# Tuning a minibinder against CutC

The target was CutC, a protein of the PF03932 family. Its binding site consisted mostly of loops, which presented charged side chains, exposed backbone groups and small hydrophobic patches to a helical minibinder of 63 residues.

Target sequence: MKKLEIACFTNASIQIAFENGADRIELCDQMEVGGTTPSIEMVKFASKFNIPKYIMIRPRGGNFIYSDVEFQIMKKSILEFKNQNINGFVFGLLTEDFQVDIAKNKELIQLAHPLPCTFHRAFDQVIEVQQALEDCISCGFENILTSGTKKTALEGKEFIKDLIQQANNRIIIMPGGGVRSSNIEELNSFVNSNWYHSAAITDGYEIANTEEIQNLKQKLHA

Starting binder: MKSGQERFFEILEKQEGISEKEKAHMKRFTKRQGFSDEDWSILAEALAINPDAYEKALYYIDR

This is the structural model for those sequences.
Amino acid sequence: MKKLEIACFTNASIQIAFENGADRIELCDQMEVGGTTPSIEMVKFASKFNIPKYIMIRPRGGNFIYSDVEFQIMKKSILEFKNQNINGFVFGLLTEDFQVDIAKNKELIQLAHPLPCTFHRAFDQVIEVQQALEDCISCGFENILTSGTKKTALEGKEFIKDLIQQANNRIIIMPGGGVRSSNIEELNSFVNSNWYHSAAITDGYEIANTEEIQNLKQKLHA
Amino acid sequence: MKSGQERFFEILEKQEGISEKEKAHMKRFTKRQGFSDEDWSILAEALAINPDAYEKALYYIDR
């Protein structure tokens, strides 16, 4: 049973994803930098829909090496959103040497507890992929969102398959990055993950496409 | 005539607000992405504006 997470950058995408069979949504602002922490208003809007909701905790675009001030902002965001009807968080912090910042990620995971957390595509920036996988497991992440260190998951599929084998069911490896109905059959037959991530955007705008979500679900169940 | 990749790396080396560690990382990261010369030209033009424009261009060419 393959599952689909839809990245939502607008309220319209939330409704479309819910209506068209997404298994989970990720709430973000600022699509142009890959997603930042959404507004409280967007999170409250999403609470109207009975679908698992993971909240991006990312105070800015750019790198994943955060100052103490930025880290405090991330902590405050987690505390604020835990009071809403949500189901998980998404974040990823690196050291200046592009390794997983175990201490800071663990602190955020403890703050989020008992809600699960996804390590996002900061994973694609690490120097040592196999070590980063073990670090994410030791921090207590539920999922890693990755394109296999390439610009798309299809191009990175060999790394993604290796990561799934190394993970050995200790953590979910969720392919993301250019995942579309046009490539998801090839990608899935090669890596055989249980979860896939897509924004399902087909036209350069910020709104998920109804037919694309339907096609993604159909091809995952074919 | 300089390729888009050559132009990008020349612009990157001149960035005063990007640390040498981050420049080295950006070189490793971008080289492994398999960018076309058109992709490199887009990234070079964006970085010449500022690092935020570069970041946005990265997400543009991934779409």

In the starting model, binder helix 2 lay against target Phe98, Gln125, Ile127 and the loop from Thr149 to Lys151. Binder helix 4 reached a second area around target Glu32, Val33 and Arg58. All structures and outcomes here were computed, with no measured affinities behind them.

Each variant was made from, and compared with, the best design up to that point, called the template.

## 1. H25V

H25V, in helix 2, was predicted to weaken binding. Binder His25 had rested against target Phe98 and Gln125 and hydrogen-bonded to the latter. Valine is shorter and its side chain cannot form that bond, a plausible cause, although the variant could not be placed reliably on the target. The template kept histidine.

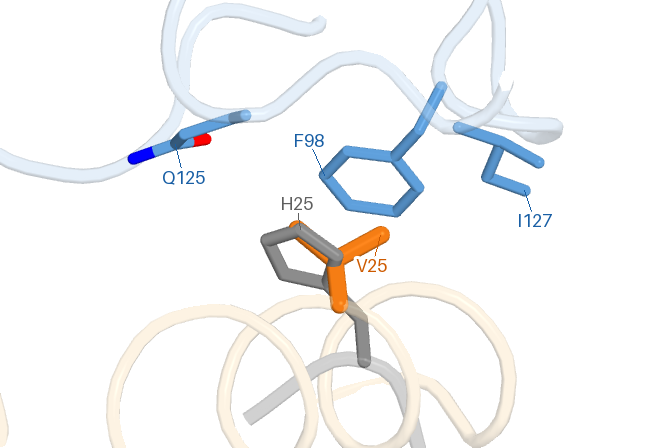
H25V is shown with the old side chain in gray, the new one in orange, and target Phe98, Gln125 and Ile127 in blue. Throughout, dashed lines are the polar contacts of just the one model drawn; the discussion ignores those that don't recur across predictions.

## 2. F35W

F35W, in the loop after helix 2, ranked worse and was dropped. Binder Phe35 had leaned on target Lys151, whose long hydrocarbon stem can pair with an aromatic ring. The larger indole may have fitted poorly, but the modelled complex was too uncertain to show this.

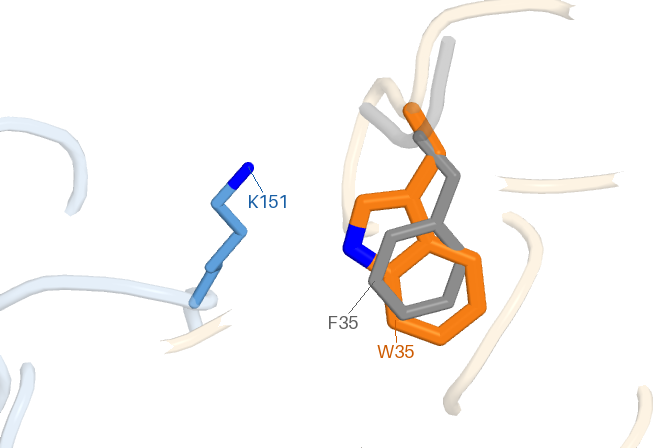
F35W is shown beside target Lys151.

## 3. R32F

R32F, in helix 2, was predicted to be damaging and was discarded. Binder Arg32 had hydrogen-bonded to the backbone of target Asp124 and Thr149, while its own backbone bonded to target Lys150. No dependable arrangement emerged for the variant, perhaps because a phenyl ring offers no donors to backbone carbonyls.

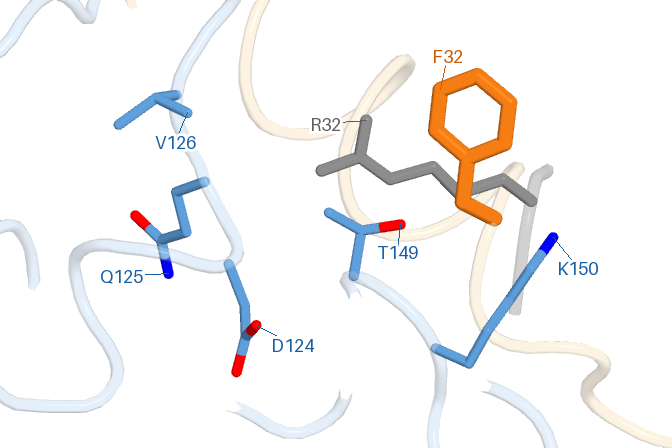
R32F is shown among target Asp124, Gln125, Val126, Thr149 and Lys150.

## 4. Y59T

Y59T, in helix 4, was predicted to be tolerated, ranking about level with the template. Binder Tyr59 had touched target Glu32 and Gly34, whereas threonine touched Glu32 and Val33. Elsewhere, binder Arg32 lost its bond to the target Thr149 backbone, and binder Asp62 lost contact with target Lys151. The ring appeared dispensable, but with no gain the template stayed unchanged.

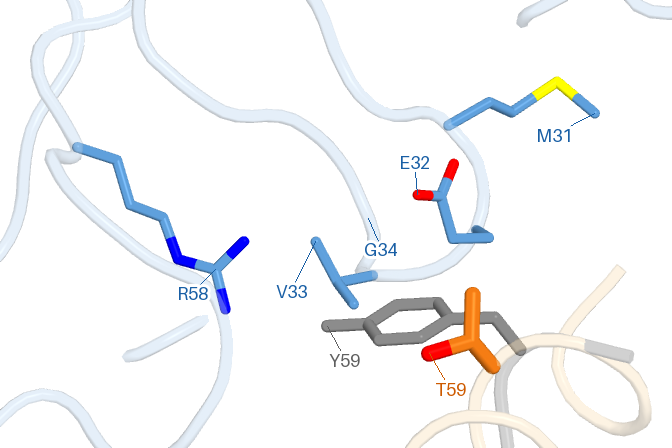
Y59T is shown near target Met31 to Gly34 and Arg58.

## 5. Q33N

Q33N, at the end of helix 2, was inferior by the score and was not kept. Binder Gln33 had lain against target Lys150 and hydrogen-bonded to the backbone of Thr149 and Lys151. Asparagine carries the same amide on a shorter stem and may have lacked the reach, though the variant's placement was too doubtful to tell.

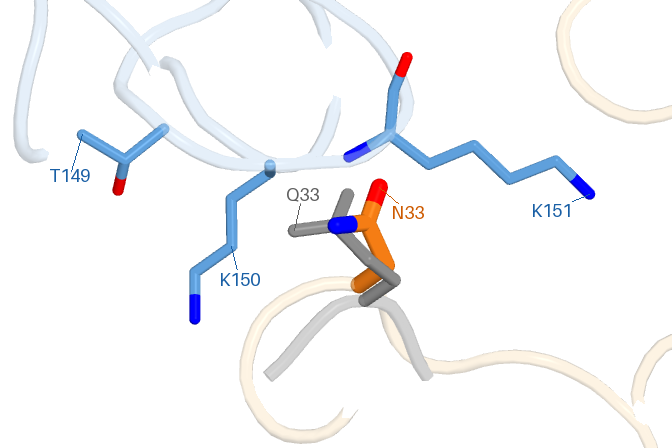
Q33N is shown with target Thr149, Lys150 and Lys151.

## 6. K56Y

With K56Y in helix 4, the design ranked worse, so lysine stayed. Binder Lys56 had contacted target Glu32 and Val33. Tyrosine removed a positive charge near the glutamate and added a rigid ring. Either could have mattered, and there was no trustworthy model of the complex to distinguish them.

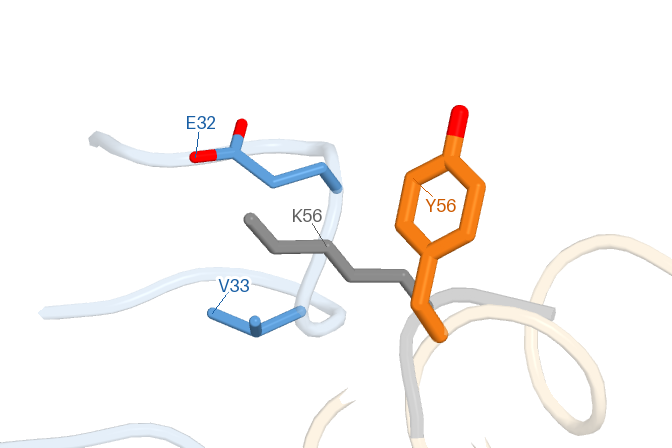
K56Y is shown next to target Glu32 and Val33.

## 7. Q33M

Q33M was predicted to strengthen binding greatly, and this variant became the template. Binder Gln33 had bonded to the backbone of target Thr149 and Lys151. Methionine gave up the Thr149 bond, nestled against both Lys150 and Lys151, and made a main-chain hydrogen bond with the Lys151 backbone.

Binder Lys21 also gained contact with target Phe98, while hydrogen bonds from binder His25 to target Gln125 and from binder Arg32 to the target Thr149 backbone disappeared. Taken with the asparagine result, this suggested that a long, flexible, nonpolar side chain suited the lysine stems better than an amide.

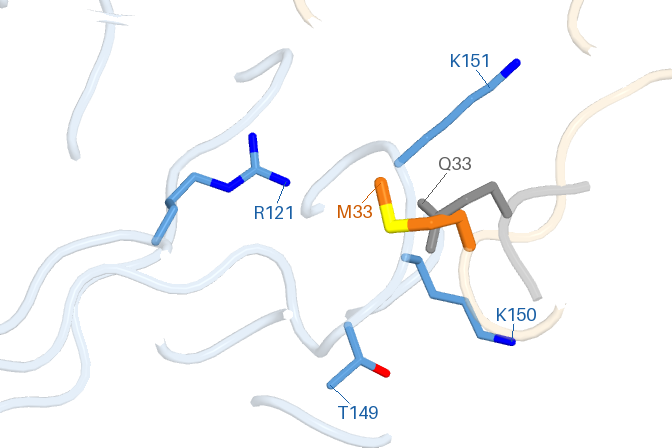
Q33M is shown with target Arg121, Thr149, Lys150 and Lys151.

## 8. Y59S

Y59S left the ranking essentially unchanged and was not carried forward. In this template, binder Tyr59 touched target Val33 and Gly34, and serine retained only Val33. Meanwhile binder Glu55 gained contact with target Gly62, and binder Arg63 met target Met31 and bonded to its backbone. These additions may have offset the missing ring, or the ring may have contributed little.

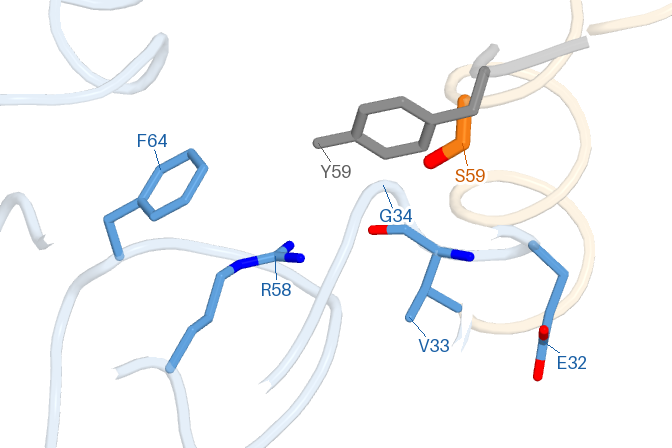
Y59S is shown near target Glu32, Val33, Gly34, Arg58 and Phe64.

## 9. D62L

D62L, at the end of helix 4, was predicted to be advantageous and joined Q33M in the template. Both aspartate and leucine lay against target Lys151, so the contact partner alone did not explain the gain. However, binder Asp62 had formed no salt bridge there, and leucine may have better matched the nonpolar part of the lysine.

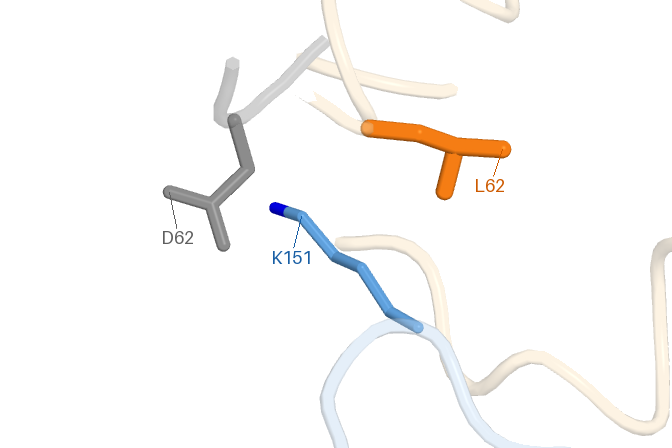
D62L is shown beside target Lys151, with the old binder overlaid on the new pose.

## 10. R32L

The R32L variant ranked worse and was set aside. In the current template, binder Arg32 hydrogen-bonded to the backbone of target Asp124 and Val126 and touched Thr149. Leucine preserved only the bond from its own backbone to target Lys150. Binder Arg28 gained a bond to the target Ile127 backbone, apparently too little to compensate.

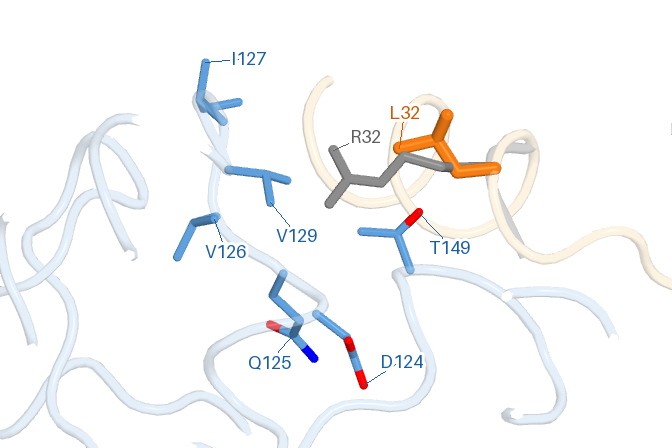
R32L is shown among target Asp124 to Ile127, Val129 and Thr149.

## 11. K56R

K56R was predicted to be neutral, and the template retained lysine. Arginine kept the contact with target Glu32 and added a salt bridge to it. Surface ion pairs often yield little because both partners must shed water, which may explain why this one left the ranking about the same.

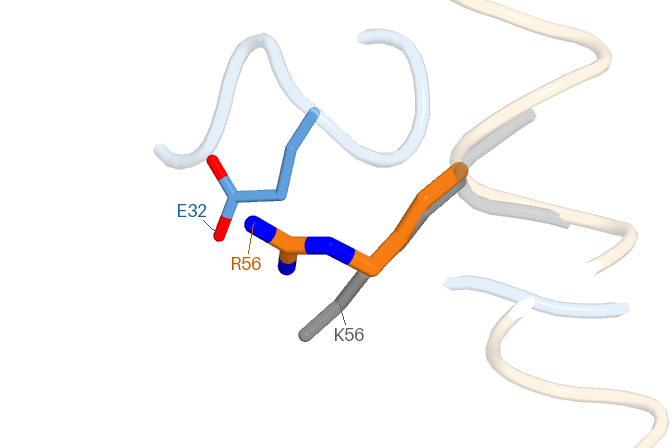
K56R is shown next to target Glu32.

## 12. R32W

R32W was predicted to be severely damaging and was rejected. Tryptophan contacted target Thr149, Lys150 and Phe159, hydrogen-bonded to Thr149, and kept the main-chain bond to Lys150. Yet arginine's bonds to the backbone of target Asp124 and Val126 were gone. Touching more residues seemingly could not replace those bonds, and the bulky ring may have added a cost.

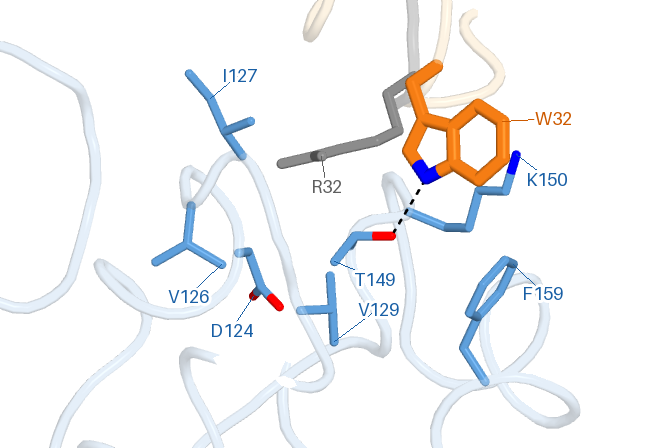
R32W is shown with target residues including Asp124, Val126, Thr149, Lys150 and Phe159.

## 13. H25L

H25L proved inferior by the score, so histidine remained. Leucine touched target Asp97, Phe98 and Ile127 but lost histidine's contact and hydrogen bond with Gln125. The binder shifted: its Met26 and Phe29 met target Phe98, and its Arg32 bonded to target Thr149. On helix 4, binder Glu55 lost its salt bridge with target Arg58 and its contacts with Val33 and Gly61. Since valine also fared poorly, histidine may have helped align the whole binder.

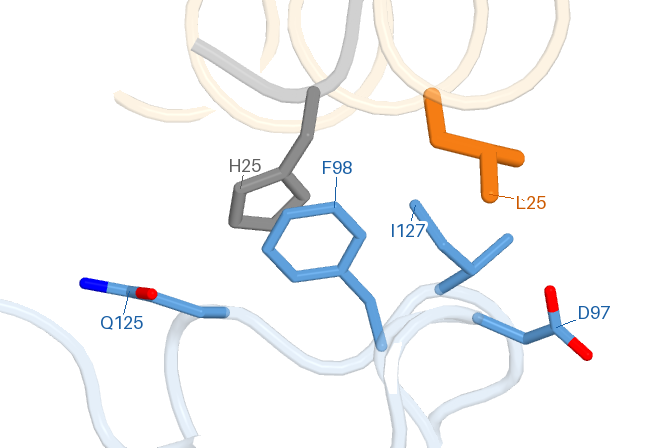
H25L is shown with target Asp97, Phe98, Gln125 and Ile127.

## 14. F35W

F35W, now on the template carrying Q33M and D62L, was again predicted to weaken binding and was dropped. Tryptophan rested on target Lys151 just as phenylalanine had. The contacts did not explain the loss, but the smaller ring was preferred in both backgrounds.

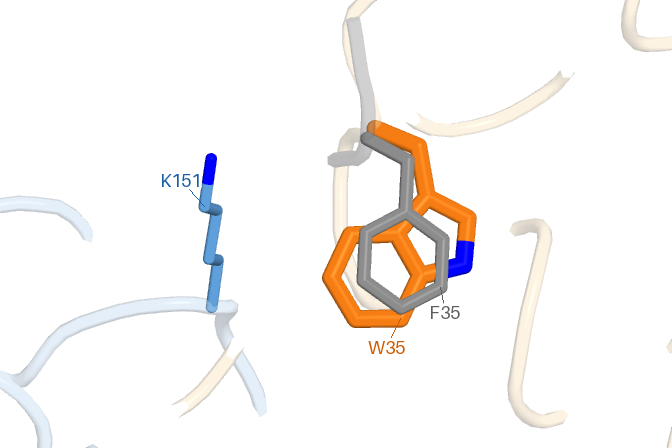
F35W is shown alongside target Lys151.

## 15. R28F

R28F, in helix 2, was superior by the score and entered the template. Both the old and new side chains contacted target Ile127. With the partner unchanged, the likely reason was chemical fit, since a phenyl ring can cover a hydrophobic isoleucine without bringing a charge beside it.

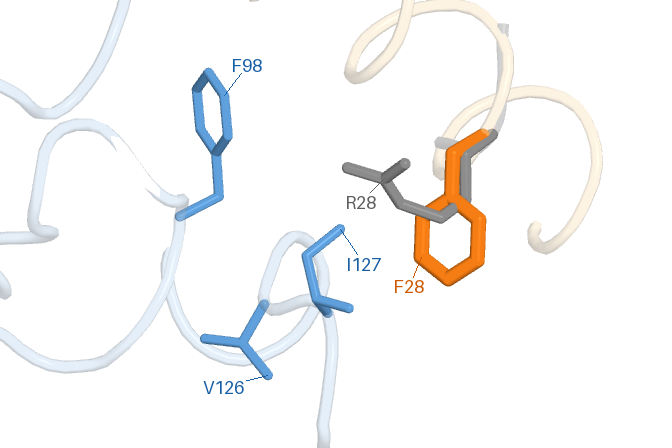
R28F is shown near target Phe98, Val126 and Ile127.

## 16. R32T

R32T ranked worse, leaving arginine in place. Threonine kept the contact with target Thr149 and the main-chain bond to Lys150, but made no bonds to the Asp124 and Val126 backbone. Binder Met33 gained contact with target Lys151, while binder Lys21 parted from target Phe98 and binder Arg63 lost its backbone bond to target Arg180. Polarity without arginine's reach appeared insufficient.

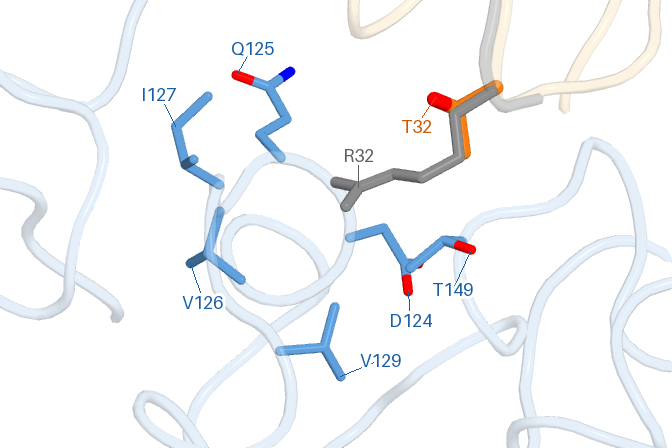
R32T is shown among target Asp124 to Ile127, Val129 and Thr149.

## The final design and what CutC wants

The best design carried R28F, Q33M and D62L. It ranked far better than the starting binder, and its interface was modelled with confidence.

Final sequence: MKSGQERFFEILEKQEGISEKEKAHMKFFTKRMGFSDEDWSILAEALAINPDAYEKALYYILR

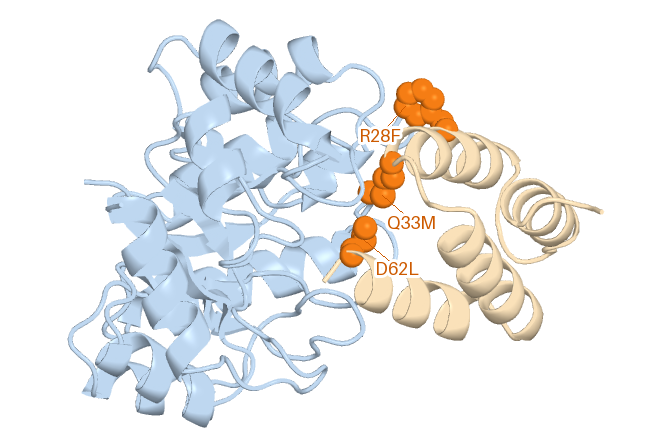
The whole final complex is shown with the target in pale blue, the binder in pale orange, and side chains that differ from the start as orange spheres.

The predictions favored nonpolar binder side chains against the target's hydrocarbon surfaces: phenylalanine at 28 for target Ile127, leucine at 62 for target Lys151 and, above all, methionine at 33 for the target's Lys150 and Lys151 loop. They also favored keeping binder His25 and Arg32 for their hydrogen bonds to the target stretch from Asp124 to Val126, along with binder Phe35. Salt bridges from binder Lys21, Asp39 and Glu55 to target Asp97, Lys151 and Arg58, respectively, were present but were not tested by direct edits.

Binder position 56 accepted lysine or arginine, and position 59 accepted tyrosine, threonine or serine. The predictions argued against valine or leucine at 25, asparagine at 33, tryptophan at 35, tyrosine at 56, and every replacement tried for Arg32, especially tryptophan.